# Shaping a nanobody against the toxin MazF

A lysine projects from a helical stretch of MazF, a toxin from Yersiniaceae, and offers a positive charge in a largely nonpolar patch. This patch and a nearby loop form the site for a nanobody of 122 residues. All the structures and binding effects described here are predicted by computation, and none has been measured.

Target sequence: MIEYVPDAGDVVWLRTANGHQVVLVISAQAYNRRVGRMLCCPVTVDLKGYPFEVPLGGDPASAALADQLTSLDWRPRDAQLRGRAEPPALNAVRKLAHVLIG

Starting nanobody: QVQLQESGGGLVQAGGSLRLSCAASGTLYEIFSMGWYRQAPGKEREFVATINLYGNTGYADSVKGRFTISRDNAKNTVYLQMNSLKPEDTAVYYCAVLDLFGGGGGGIEEYWGQGTQVTVSS

Residues are numbered sequentially along each chain, without an antibody numbering scheme. The lysine is target K95, which forms a salt bridge with nanobody E30. The nanobody's three binding loops, CDR1 to CDR3, meet the helical stretch, while its framework residues Y37 and F47 lie against the target's loop around G49. Each round makes one or more swaps in the current lead, meaning the best design so far. Swaps are always in the nanobody.

## CDR2 and CDR1 at the helical face

What happens when Y54H, N56S and T57I are made together in CDR2? Y54 rests on target P88, N91, A92 and K95, N56 lies against target P55, P88 and A89, and T57 only grazes target P55.

The trio is strongly disfavored by the calculation, and no reliable pose emerges. Shrinking two contact residues at once may remove too much surface, though the blame cannot be assigned to one swap.

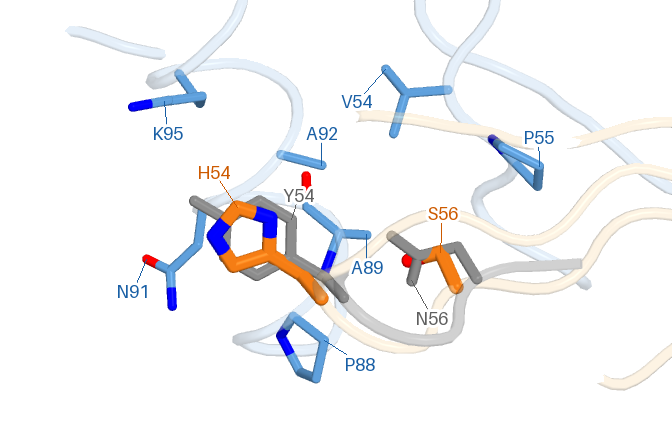
Y54H and N56S near target P55, P88, A92 and K95, with old side chains in gray, new ones in orange and target residues in blue. Dashes in these pictures mark polar contacts in a single prediction; the text follows the consensus of the predictions, so the two can differ.

Can CDR1 take a charge through F32R? The phenylalanine sits on target A92, K95 and L96.

The calculation disfavors it. The pose shifts, R32 merely brushes target P51, and the E30 salt bridge is lost. New contacts elsewhere, such as nanobody I31 on target V99, do not compensate. A positive side chain probably suits neither the nonpolar surface nor the neighboring lysine.

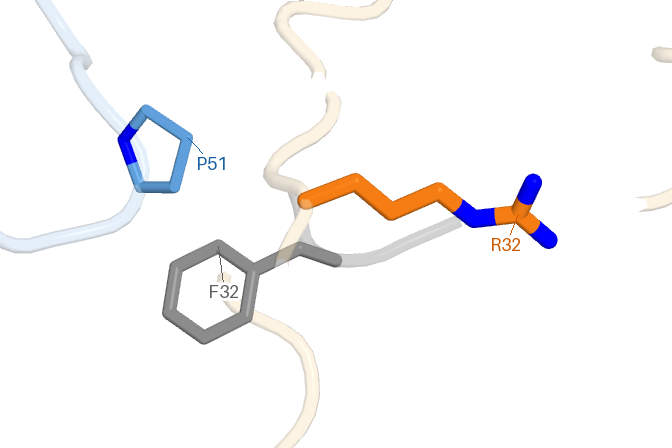
F32R beside target P51, with the old binder overlaid on the new pose.

## CDR3 and the target's loop

How does I108F fare in CDR3? The isoleucine touches target F52, V99 and L100, a wholly hydrophobic group.

This swap is favored by the calculation and enters the current lead. F108 keeps target F52 and L100 but gives up V99. A broad ring may fit those two residues better than a branched side chain does, even with fewer partners.

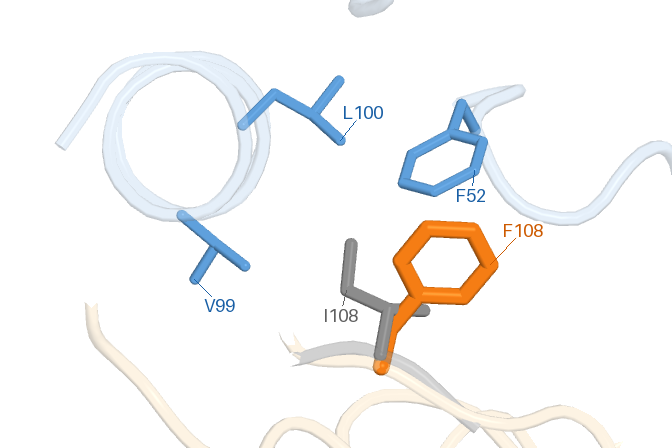
I108F among target F52, V99 and L100.

What about S33N in CDR1, together with F101R and E110Q in CDR3? Neither S33 nor F101 has a steady partner, and E110 just reaches target P51.

The calculation favors the set, so all three are carried forward. N33 forms a hydrogen bond to the backbone of target P51, while R101 stays out of steady contact and Q110 still only grazes that proline. The new bond could help, but so could the change in charge or the removal of a phenylalanine that had no partner. The round does not separate them.

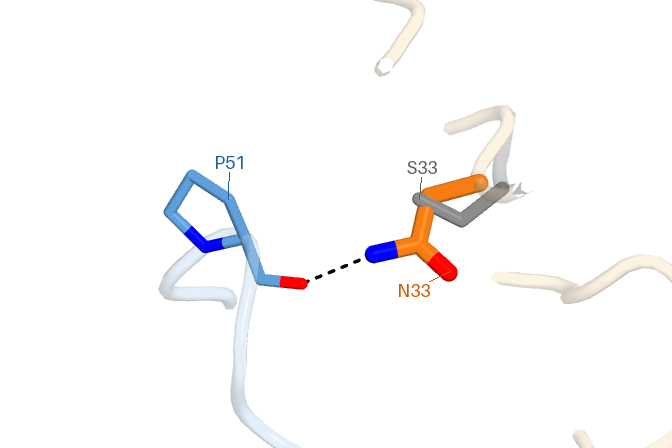
S33N next to target P51.

Where do G58N, L100P and F108Y take the design? G58 in CDR2 lightly touches target L47 and P55. In CDR3, nanobody L100 covers target K95, L96 and V99, and F108 meets target F52 and L100.

The combination is heavily disfavored, with no dependable pose. Proline could distort CDR3, tyrosine brings a hydroxyl to a greasy patch, and asparagine needs room that glycine does not. Any of these might contribute.

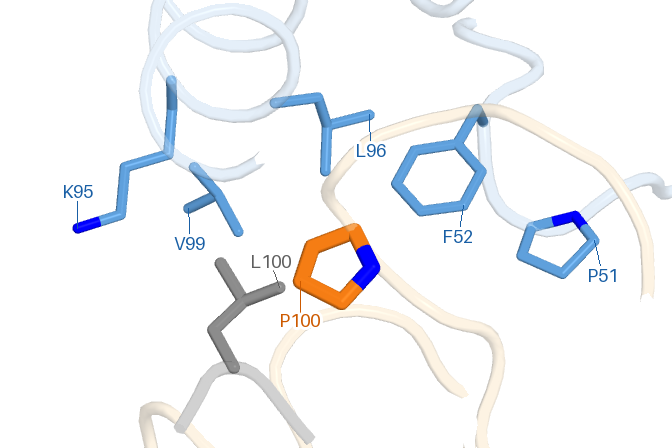
L100P near target K95, L96 and V99, with the variant overlaid on the earlier pose.

## Around CDR2 and its neighbors

What follows from N52S, Y54R and Y59F, all in or beside CDR2's contact surface? N52 skims target V54, P55 and A92, Y54 lies on the helical face from target P88 to K95, and Y59 grazes target L47.

These swaps are strongly disfavored by the calculation, which cannot place the nanobody with confidence. Y54R is a natural suspect because it replaces the best-packed of the three residues, but this round alone cannot show that.

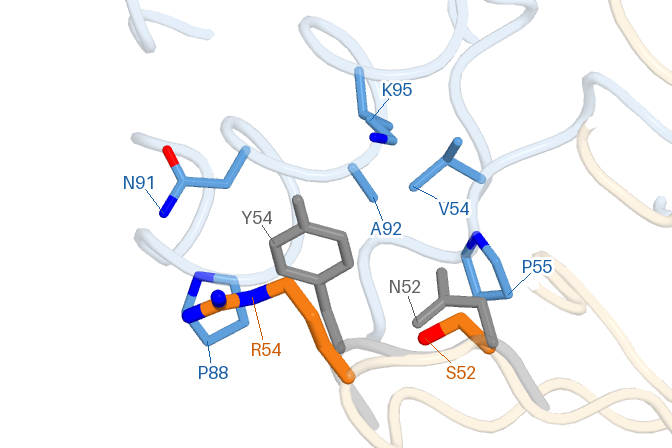
Y54R and N52S near target V54, P55, P88 and K95, with the variant overlaid on the earlier pose.

What does Y54F do by itself? It removes only the hydroxyl from the ring that contacts target P88, N91, A92 and K95.

The calculation is about indifferent, and the current lead keeps its tyrosine. F54 touches the same residues, which suggests that the ring does the work. A backbone hydrogen bond between nanobody G106 and target V99, present at the start but not in the current lead, returns without clear benefit.

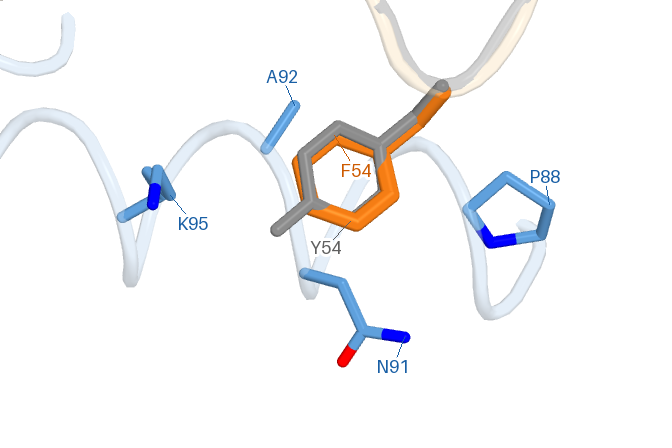
Y54F against target P88, N91, A92 and K95.

And the opposite exchange in CDR1, F32Y? This adds a hydroxyl to the ring lying on target A92, K95 and L96.

Here the swap is disfavored. Y32 holds target K95 and L96 but loses A92, although nanobody L98 gains target F52 and the G106 bond appears. Taken with F32R, this suggests that the spot prefers a fully nonpolar side chain.

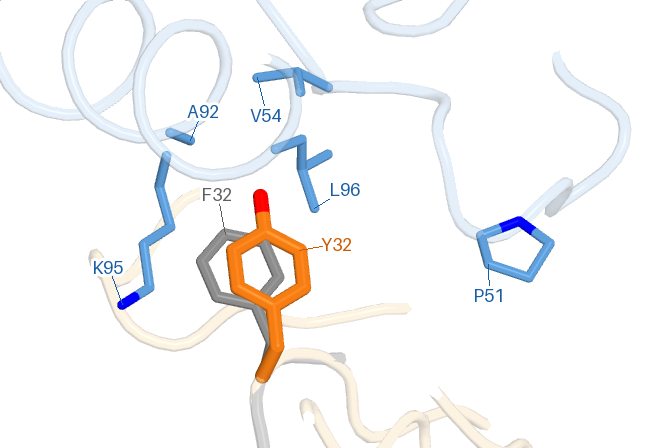
F32Y near target A92, K95 and L96.

How does the design respond to N56Y? The small amide in CDR2 sits against target P55, P88 and A89.

The calculation disfavors the tyrosine. Y56 keeps those partners and even adds a hydrogen bond to target E86, so the contacts do not explain the result. An extra bond need not mean better predicted binding.

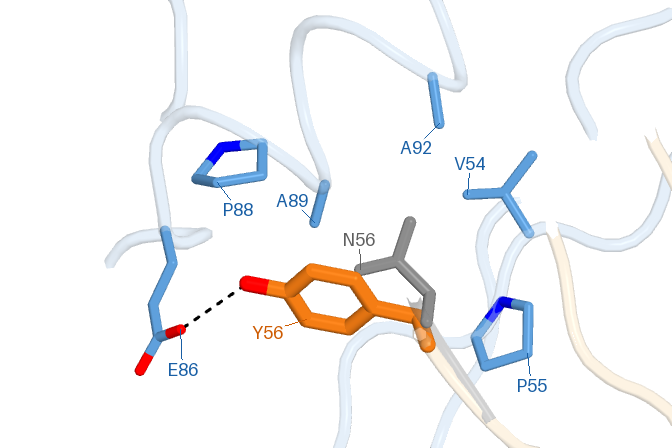
N56Y near target P55, E86, P88 and A89.

What comes of combining N56V, L100V and F108Y? N56 meets target P55, P88 and A89, nanobody L100 meets target K95, L96 and V99, and F108 meets target F52 and L100.

This set is disfavored by a wide margin. None of the three new residues keeps a steady contact with the target. Altering CDR2 and CDR3 together probably loosens the interface on both sides, with no single swap identifiable as the cause.

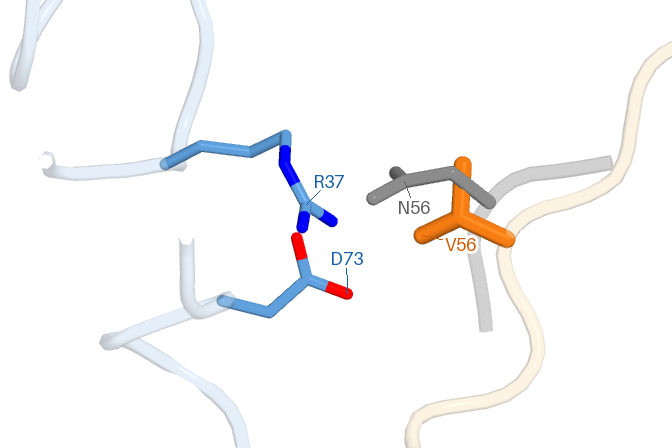
N56V with target R37 and D73, the old binder overlaid on the new pose.

What does a ring do at CDR2 position 52, with N52Y? The asparagine makes only glancing contact with target V54, P55 and A92.

The calculation strongly disfavors it and finds no trustworthy pose. Tyrosine may be too bulky here, or the asparagine may help shape CDR2. Light contact evidently does not guarantee that a position is free to change.

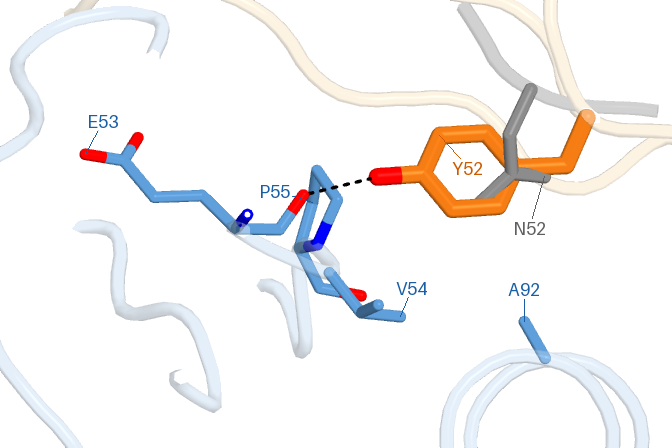
N52Y near target E53, V54, P55 and A92.

## Across the helical face and the loop

How does L100F compare in CDR3? The nanobody's leucine lies across target K95, L96 and V99.

Phenylalanine is disfavored by the calculation. It touches the same residues and the G106 backbone bond appears, so the contacts offer no clear reason. Leucine's shape may simply fit this surface better.

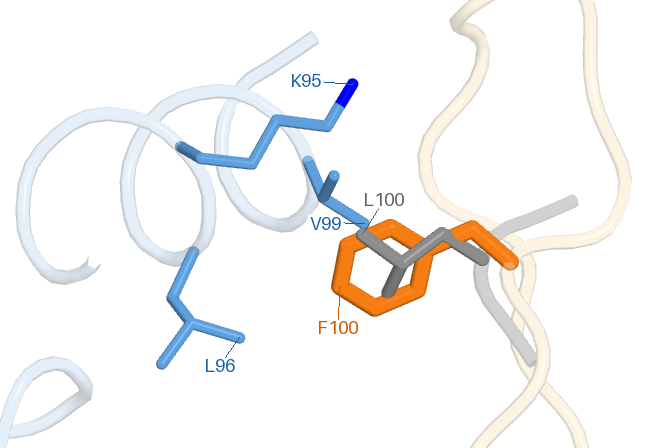
L100F against target K95, L96 and V99.

What does Y54R do with no other swap beside it? It replaces the CDR2 ring that spans target P88, N91, A92 and K95.

It is heavily disfavored, and no convincing pose remains. This swap alone could therefore account for the result with N52S and Y59F. Arginine likely loses the packing that tyrosine and phenylalanine share, while bringing a positive charge close to target K95.

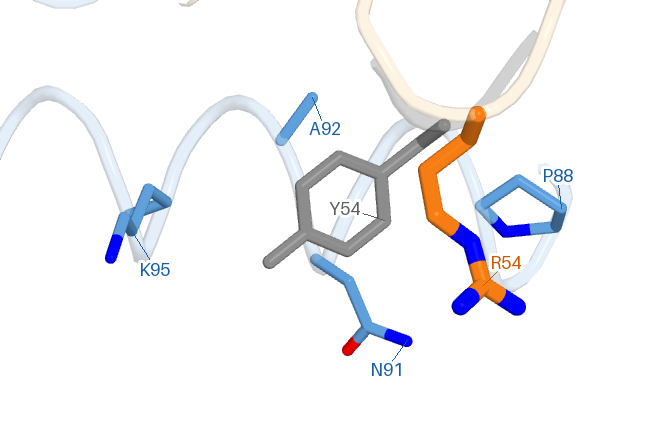
Y54R near target P88, N91, A92 and K95, with the variant overlaid on the earlier pose.

What changes with N33F in CDR1? The asparagine is hydrogen bonded to the backbone of target P51.

The swap is neither favored nor disfavored to any real degree, so N33 stays. F33 leans on the proline instead. Nanobody T50 gains target G49 and L98 gains target F52, while N56 loses target P88. Packing seems able to stand in for the hydrogen bond.

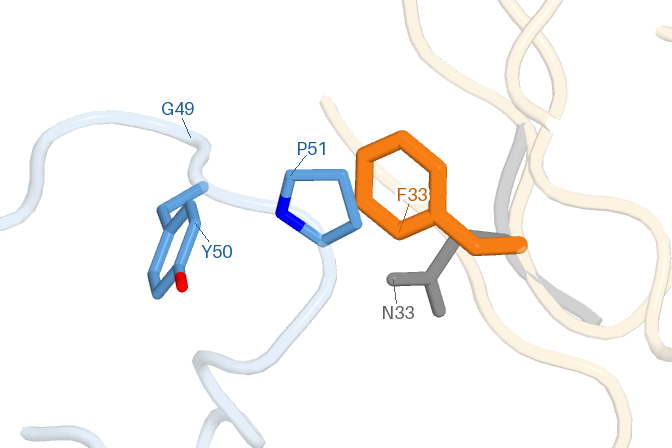
N33F near target G49, Y50 and P51.

How do F32R, Y54K and G58R act together? F32 in CDR1 and Y54 in CDR2 both rest on target A92 and K95, among other residues, and G58 grazes target L47 and P55.

The calculation strongly disfavors them, and the nanobody takes a different pose. R32 forms a salt bridge with target D46 and R58 with target D59, while K54 has no steady partner. These charge pairs apparently cannot replace the original packing on the helical face.

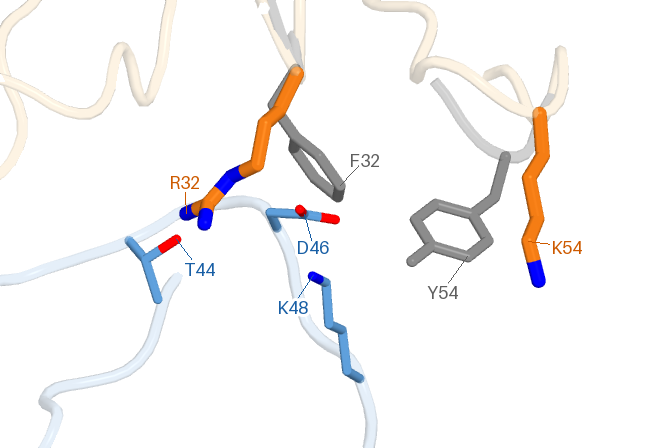
F32R and Y54K with target T44, D46 and K48, the old binder overlaid on the new pose.

What is the effect of Y54G, G58M and L100Y? Y54 covers target P88, N91, A92 and K95, G58 is in light contact with target L47 and P55, and nanobody L100 covers target K95, L96 and V99.

They are disfavored by a large margin, leaving no reliable pose. Removing the ring at 54 and enlarging residue 100 both run against the earlier single swaps, though each one's share here is unknown.

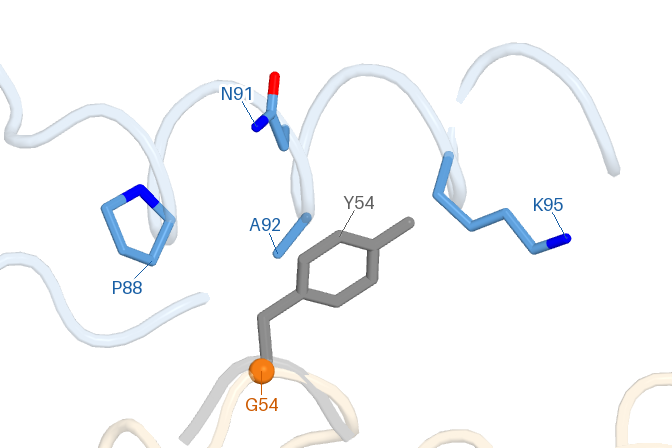
Y54G near target P88, N91, A92 and K95, with the variant overlaid on the earlier pose.

What about L98I, which only moves a branch in the side chain? This CDR3 leucine rests on target P51.

The swap is disfavored by the calculation. I98 still touches the proline, but nanobody F108 loses target L100. Branching nearer the backbone may nudge CDR3 enough to disturb that ring.

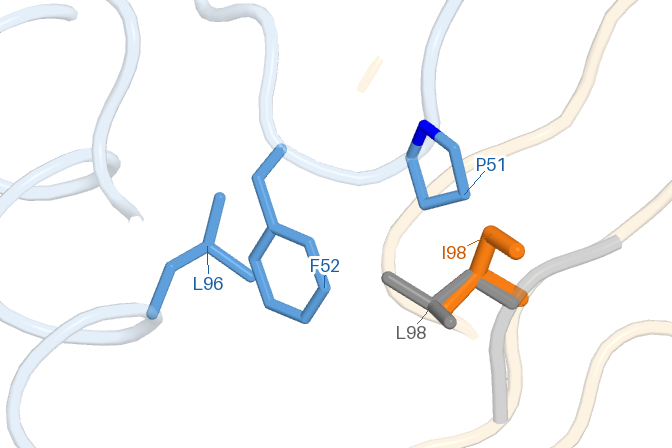
L98I near target P51, F52 and L96.

## The whole interface

The best design carries I108F, S33N, F101R and E110Q. It has a confidently predicted interface and is strongly favored over the starting nanobody.

Final nanobody: QVQLQESGGGLVQAGGSLRLSCAASGTLYEIFNMGWYRQAPGKEREFVATINLYGNTGYADSVKGRFTISRDNAKNTVYLQMNSLKPEDTAVYYCAVLDLRGGGGGGFEQYWGQGTQVTVSS

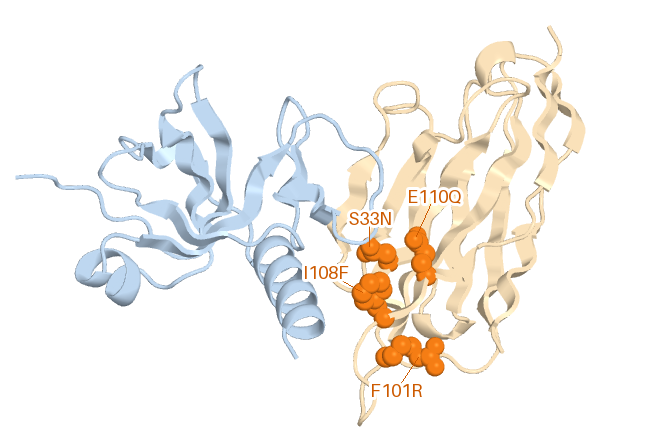
The final complex, with the target in pale blue, the binder in pale orange and the side chains that differ from the start as orange spheres.

The predictions favor a binder that covers MazF's helical face with well-fitted, mostly nonpolar side chains. That means phenylalanine at 32, tyrosine or phenylalanine at 54 and leucine at 100, all around target K95, with E30 supplying the opposite charge. Phenylalanine at 108 suits target F52 and L100. Along the target's loop, leucine at 98 and either asparagine or phenylalanine at 33 meet P51, while framework Y37 and F47, never varied, hold the region around G49.

The predictions also favor keeping asparagine over tyrosine at 52 and 56. They argue against arginine at 32 or 54, a hydroxyl on the ring at 32, phenylalanine at 100 and isoleucine at 98. On this target, preserving the fit of the existing packing appears to count for more than adding contacts.